The target is 5-aminolevulic acid synthase from Paracoccaceae. Its binding site combines a helical surface, where hydrophobic residues lie between acidic patches, with a neighboring polar loop.

Target sequence: MRKSFAILAFSIFASFGANAGFAQSDVLDGKAAKKMLFSHRGSDFVIRPQDFMGDADVSLLNLMANMKEFKSVLYYGAIAASPKDGLTHKATIATSNHHTPEAANRAALKECNSMRKAAVRCVVVAQILPKKYSEGAFSLSASATAAFKKTYLRGKGLKALAISPTLGSYGVFKGEDAATAALAACSADGATDCVVVVQD

Starting 87-residue minibinder: SEFYKLLIKVLKRVKKIKKKFKDNPEYSPLFKILEELLEELIEDPDDEEANKMRLRMTVAIIQYIFDEYGEFDDEDREILAELKDYL

Co-folded model of the target and the binder:
């Protein structure tokens, strides 16, 4: 069959990069967004075992997951490590409070790869996810979820929520210029990729 | 720096505690990781970004060892508390 059939998926697809970035290209109303979000309170630390990890490495990640000091770590996050440099190397990087698991993973991998000594690329060894997480079409960081519930959902009239898909920045505003104000607040700390993702 | 002095004190104490686990070789890999973390922190104590995860891992292992050992004094508790202040 020819690649023309990839077009048949027309019914669906295009599927490629478009689907990988879906949630951020369509603007939801607040009702639709609410249905897709998790509790902003609490996170699960999920170990992703990799071939280089021995029993002591897994035990270490479990000990970290149970630390009192880690209870405040905000989803979405990831830990990336260099398989050849090991968990103790400075390339081991944690991220938190991103808007998607994929963004958290990408940020951790990017920083890990910039710091690794060995030629082998970094891998994700743990994720920080909301409680009762299941994969879905739309997500927000724990902080943005809290702001959505506290500010966006309680607002009447015009309102907007903007995010940086890569950095975890966000802005929530109400009123006539809500979208512009949300984008400005999202961009205030240097993000250049802010987009409105929830609007009414 | 005060952090460097603390790390040296912690490493010395860890090596003494390690000797008390000589009959429990299942802990040897964890002590190896812990000593390596402390040595890396001591080598470059001011690189805060590179050391965030190392310090978290160090505290996690030390807390576990102190809980498993069960016999640590007030100085050990103070050392762990001081180390946690840098998290």
């Amino acid at each position: 069959m020819r690649k023309s059939f990839a077009i048949l998926a027309f019914s669906i697809f295009a599927s490629f990069g478009a689907n990988a970035g879906f949630a951020q290209s369509d603007v939801l109303d607040g009702k639709a967004a609410k249905k897709m979000l998790f509790s902003h309170r609490g996170s699960d630390f999920v170990i992703r075992p990799q071939d280089f990890m021995g029993d002591a490495d897994v035990s270490l990640l479990n000990l970290m997951a149970n630390m009192k000091e880690f209870k405040s770590v905000l989803y979405y996050g990831a830990i990336a490590a260099s398989p050849k440099d090991g968990l103790t190397h400075k390339a081991t990087i944690a991220t938190s409070n991103h808007h998607t698991p994929e963004a958290a993973n990408r940020a951790a991998l990017k920083e890990c790869n910039s710091m690794r000594k060995a030629a082998v690329r970094c891998v994700v060894v743990a994720q920080i996810l909301p409680k009762k997480y299941s994969e879905g079409a739309f997500s927000l960081s724990a902080s943005a979820t809290a702001a959505f519930k506290k500010t966006y959902l309680r607002g009447k009239g015009l309102k907007a929520l903007a995010i940086s898909p890569t950095l975890g920045s966000y802005g929530v505003f109400k009123g006539e210029d809500a979208a512009t104000a949300a984008l400005a607040a999202c961009s205030a700390d240097g993000a250049t990729d802010c987009v409105v993702v929830v609007q009414d | 720096s005060e952090f460097y002095k603390l790390l040296i004190k912690v490493l010395k104490r860890v090596k003494k505690i390690k000797k008390k686990f000589k009959d429990n070789p299942e802990y040897s890999p964890l002590f190896k990781i812990l000593e390596e973390l402390l040595e890396e922190l001591i080598e470059d104590p001011d690189d805060e970004e590179a050391n965030k995860m190392r310090l978290r891992m160090t505290v996690a292992i030390i807390q576990y060892i102190f809980d498993e050992y069960g016999e640590f004094d007030d100085e050990d508790r103070e050392i762990l508390a001081e180390l946690k202040d840098y998290l």

Initially, binder helix 3 covers target L60, L63, M64 and M67, while helix 2 touches target A56 and the loop residue T88. All structures here are predictions, and the binding outcomes are computed from them rather than measured. Each mutant is built from the running best and compared with it.

## Mutant 1: Three lysines

Problem: What do R54→K, R56→K and M57→K do in helix 3?

Solution: They are predicted to be severely damaging, leaving no reliable docking arrangement. Previously, R54 hydrogen-bonds to the target T88 backbone, R56 touches target F70, and M57 nestles against target L60, M64 and L87. Burying a charge at position 57 is a plausible cause, though untested alone.

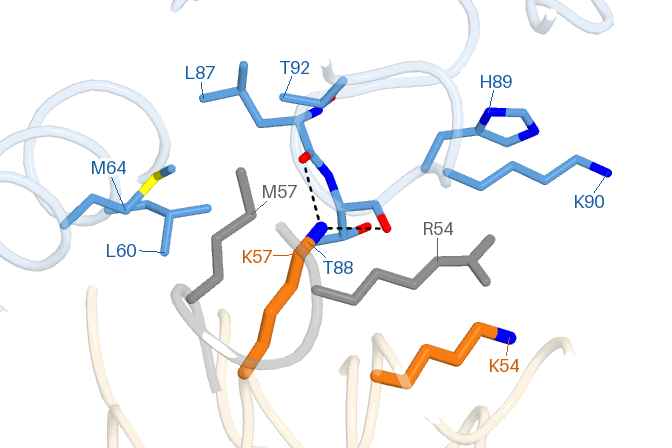
M57→K and R54→K near target L60, M64 and T88, with old side chains gray, new ones orange and target residues blue. Dashes in these pictures mark polar contacts in a single prediction; the text follows the consensus of the predictions, so the two can differ.

## Mutant 2: Two amides and a leucine

Problem: How does E36→Q in helix 2 fare with R54→N and A60→L in helix 3?

Solution: The calculation strongly disfavors them. Position 36 loses its hydrogen bond to target T88, although position 54 keeps its own. The new leucine trades target L63 and M64 for E69, and binder M53 loses hydrophobic contacts, suggesting that helix 3 sits less snugly.

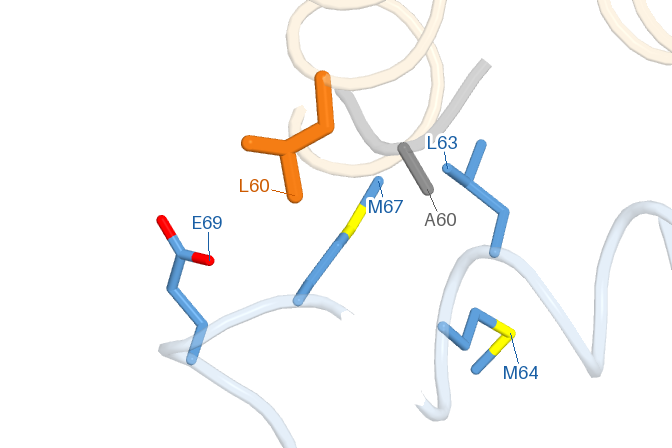
A60→L beside target L63, M64, M67 and E69.

## Mutant 3: A valine and new charges

Problem: What follows from I33→V and E40→R in helix 2, plus A60→E in helix 3?

Solution: This set is predicted to be advantageous and becomes the running best. The binder shifts, and V33 reaches target L60 as well as A56. Whereas E40 only grazes the target loop, R40 hydrogen-bonds to its T88 and D85 backbone and rests against H89. Binder D47 gains a salt bridge to target K90, while E60 keeps only target M67. Arginine's reach and hydrogen-bond donors may suit the loop, but the substitutions share the credit.

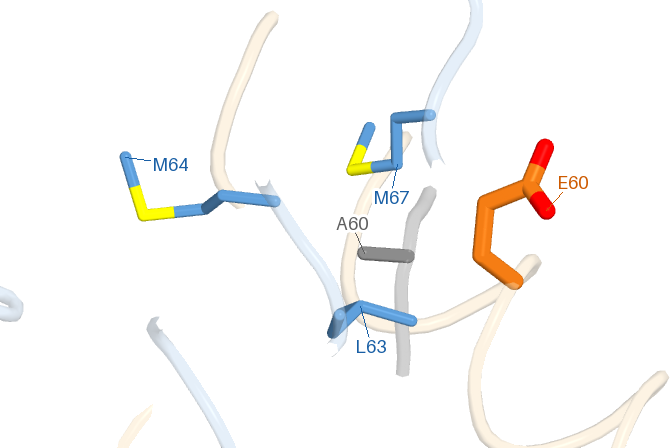
A60→E beside target L63, M64 and M67.

## Mutant 4: Early in helix 2

Problem: Do P29→I and K32→R help or hurt?

Solution: They are expected to hurt badly, and no convincing complex emerges. In the running best, both positions touch target A56, and P29 also meets target D55. Proline's rigid ring may shape this end of the helix.

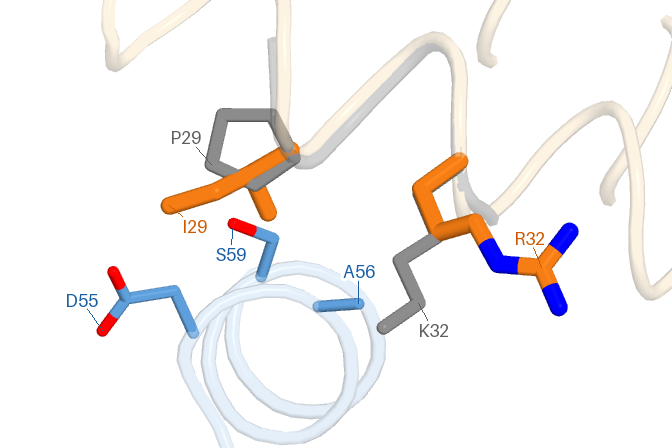
P29→I and K32→R overlaid on the earlier pose, near target D55, A56 and S59.

## Mutant 5: Smaller side chains

Problem: What about E36→S in helix 2 and A50→G in helix 3?

Solution: The pair is disfavored by the calculation. S36 gains a hydrogen bond to target T88, but R40 loses one. Target K90 loses both its packing against position 50 and its salt bridge with binder D47. Glycine may also loosen the helix.

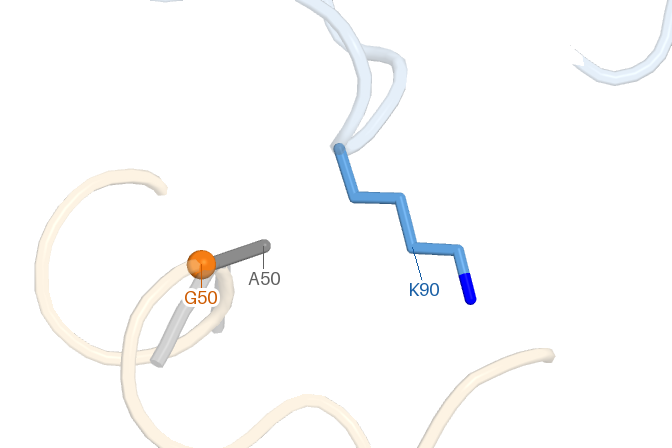
A50→G beside target K90.

## Mutant 6: Along helix 2

Problem: How do V33→I, L37→K and R40→Q fare together?

Solution: Heavy damage is predicted, with the binder's placement left uncertain. The substitutions remove the leucine against target T88 and the arginine that bonds to the loop. Since the starting design docks with I33, the other two changes are likelier causes.

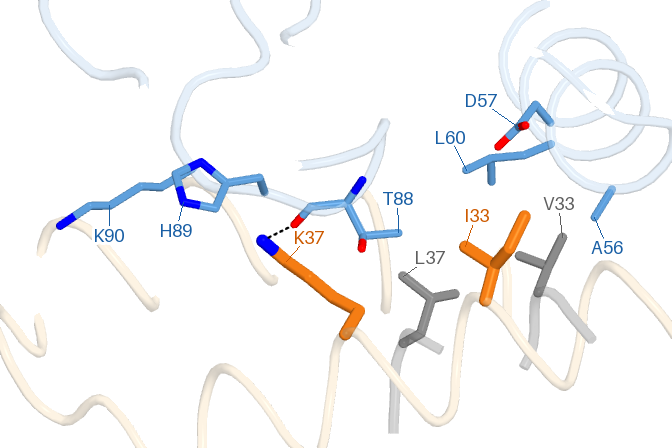
V33→I and L37→K near target A56, L60 and T88.

## Mutant 7: Hydrophobic replacements

Problem: What happens with L30→F in helix 2 and R54→L in helix 3?

Solution: The calculation strongly disfavors this mutant and finds no dependable pose. L30 originally just brushes target S59, so phenylalanine might crowd that spot. Leucine's side chain also cannot reproduce R54's hydrogen bond to the target T88 backbone.

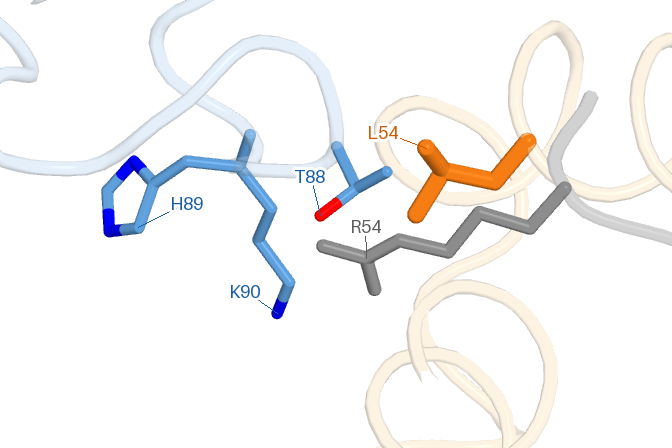
R54→L beside target T88, H89 and K90.

## Mutant 8: Swapping charges

Problem: What is the effect of E36→K and R40→E in helix 2?

Solution: The swap is expected to hurt greatly. Both new residues touch target T88, but position 40 gives up target H89 and the D85 backbone. Glutamate cannot donate a hydrogen bond to a backbone carbonyl, which may explain part of the loss.

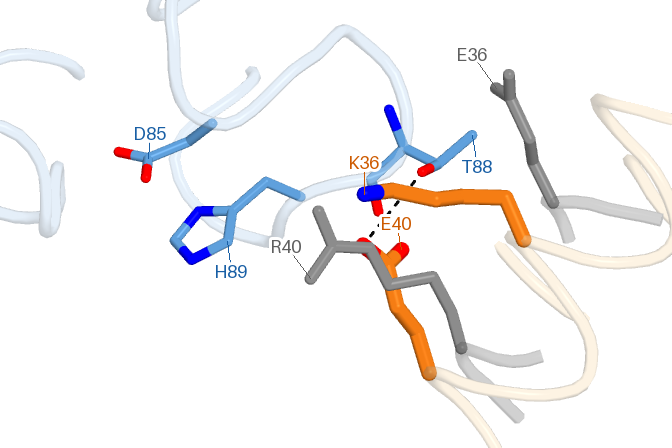
R40→E and E36→K near target D85, T88 and H89.

## Mutant 9: Methionine and glutamine

Problem: How does V33→M in helix 2 combine with R56→Q in helix 3?

Solution: The combination is predicted to be damaging. M33 keeps valine's partners, but neutral Q56 loses the salt bridge that R56 now makes with target E69. Binder E60 also ends up near that acid, probably adding repulsion.

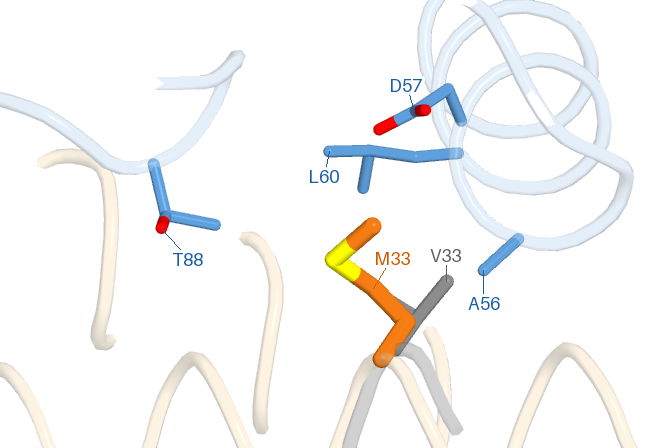
V33→M near target A56, D57 and L60.

## Mutant 10: An aromatic in helix 3

Problem: What do R56→W and E60→N bring?

Solution: They are strongly disfavored by the calculation. Tryptophan lies against target M64 and F70 instead of pairing with E69, while N60 still touches target M67. The binder shifts, separating R40 from target H89 and breaking D47's bridge to target K90. The new packing apparently cannot compensate.

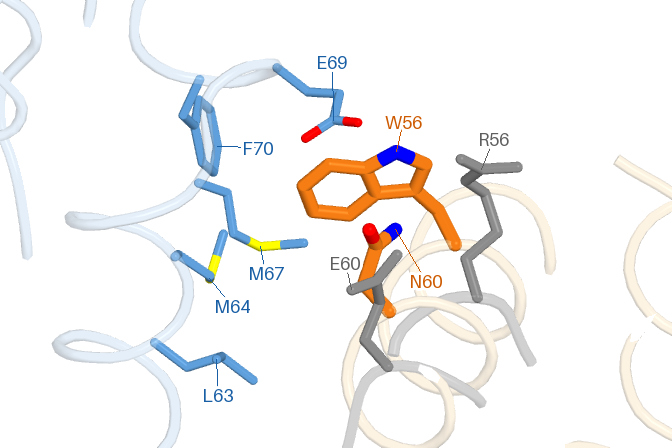
R56→W and E60→N among target M64, M67, E69 and F70.

## Mutant 11: Replacing two acids

Problem: Do E36→R in helix 2 and D67→S in helix 3 help or hurt?

Solution: They are expected to help, and this mutant becomes the running best. Where E36 hardly reaches target T88, R36 forms a salt bridge with target D57. Binder K32 also pairs with target D55, though R40 loses its hydrogen bond to target T88. S67, like the aspartate before it, makes no lasting contact, so charge matching at 36 is the likelier explanation, although it is not isolated.

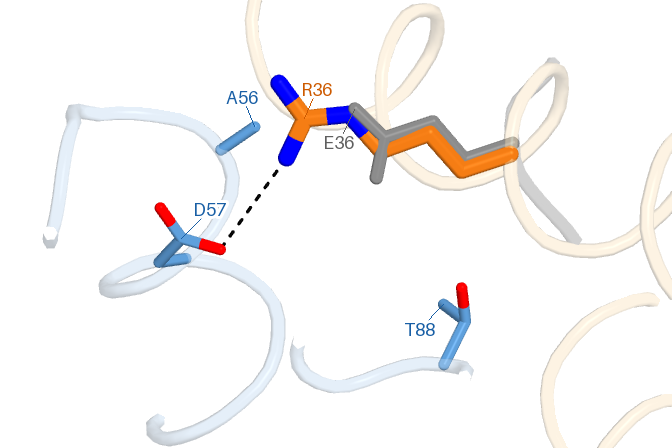
E36→R near target A56, D57 and T88.

## Mutant 12: Both ends of helix 2

Problem: What comes of P29→K and R40→S?

Solution: The prediction is severe damage. K29 only skims target D55, and binder K32 loses its bridge there. S40 bonds to the target T88 backbone while R54 stops doing so. Serine seems too short to reach target D85 and H89.

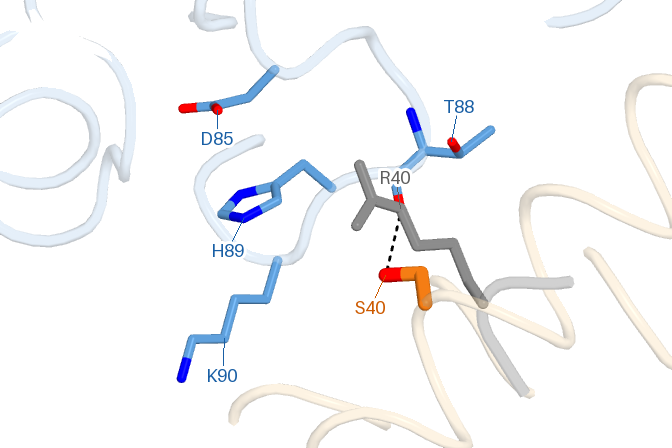
R40→S beside target D85, T88, H89 and K90.

## Mutant 13: Across three helices

Problem: How do K20→Q, K32→E and R56→K, in helices 1, 2 and 3 respectively, fare?

Solution: They are predicted to be tolerated, with little change, and are not carried forward. Position 20 has no stable contact either way. K56 preserves the salt bridge to target E69, while E32 loses the one to target D55, suggesting that the latter is dispensable.

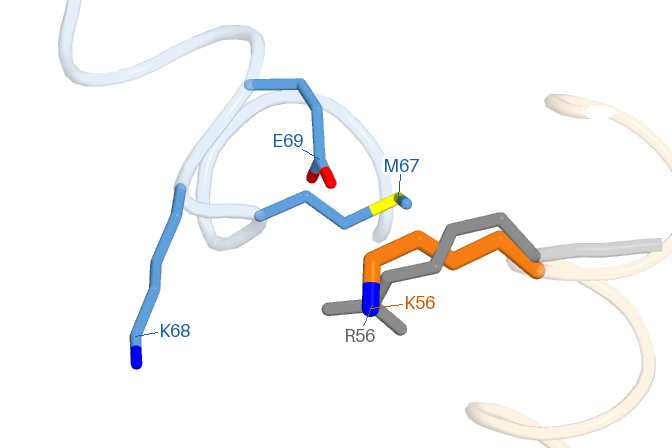
R56→K beside target M67, K68 and E69.

## Mutant 14: Moving a proline

Problem: What about P29→Y in helix 2, D47→E in the following loop and I61→P in helix 3?

Solution: These are expected to hurt severely, and the model cannot place the binder reliably. The original residues contact target D55, K90 and L63, respectively. Proline probably disrupts helix 3, though any of the three could contribute.

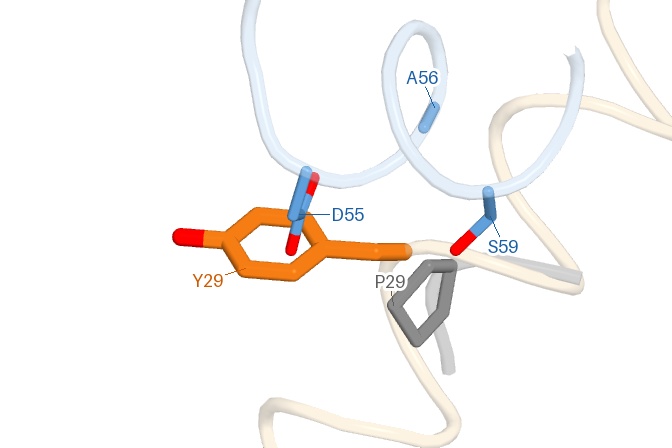
P29→Y overlaid on the earlier pose, near target D55, A56 and S59.

## Mutant 15: Isoleucine and lysine

Problem: What happens when P29→I in helix 2 joins R54→K in helix 3?

Solution: The calculation heavily disfavors the pair, yielding no trustworthy complex. P29's fit against target D55 and R54's bond to the target T88 backbone may depend on shapes that these replacements cannot match.

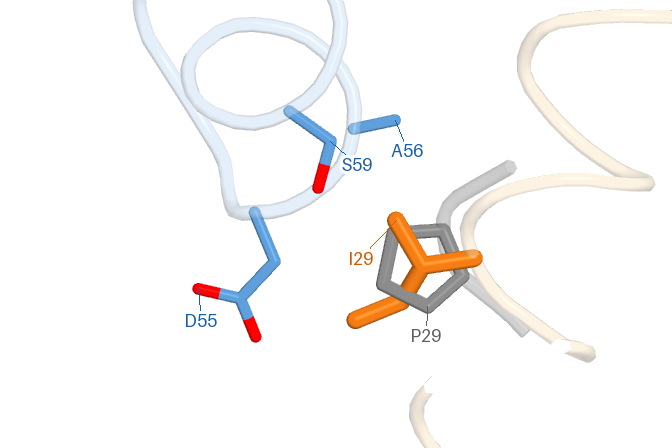
P29→I near target D55, A56 and S59.

## What this target wants

The best design overall is mutant 11, which carries I33→V, E36→R, E40→R, A60→E and D67→S. It is favored over the start, and its interface is predicted with confidence.

Final sequence: SEFYKLLIKVLKRVKKIKKKFKDNPEYSPLFKVLERLLERLIEDPDDEEANKMRLRMTVEIIQYIFSEYGEFDDEDREILAELKDYL

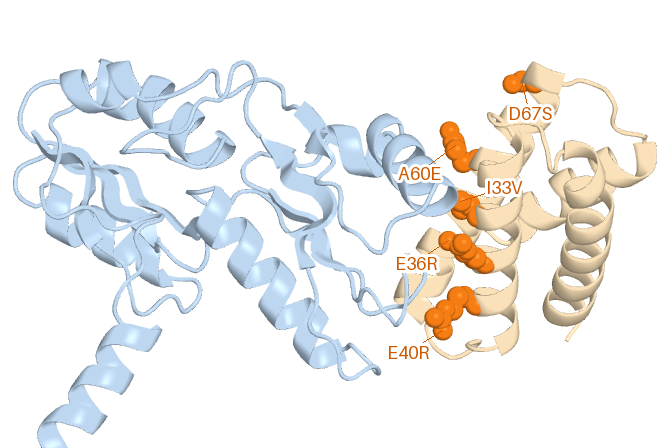
The final complex, with the target pale blue, the binder pale orange and side chains that differ from the start as orange spheres.

The predictions favor a hydrophobic center, with binder V33, M57 and I61 covering the patch around target L60 and L63. Around it they favor complementary charges: arginine at 36 for target D57, arginine or lysine at 56 for target E69, and aspartate at 47 for target K90. At the target loop, they prefer arginines at binder positions 40 and 54 for backbone hydrogen bonds, supported by packing from L37 and A50.

Every mutant that replaces binder P29, R40 or R54 is strongly disfavored. The predictions also argue against lysine at 37 or 57, a neutral residue at 56, and glycine or proline within helix 3. Because the substitutions always come in groups, each of these preferences remains an inference.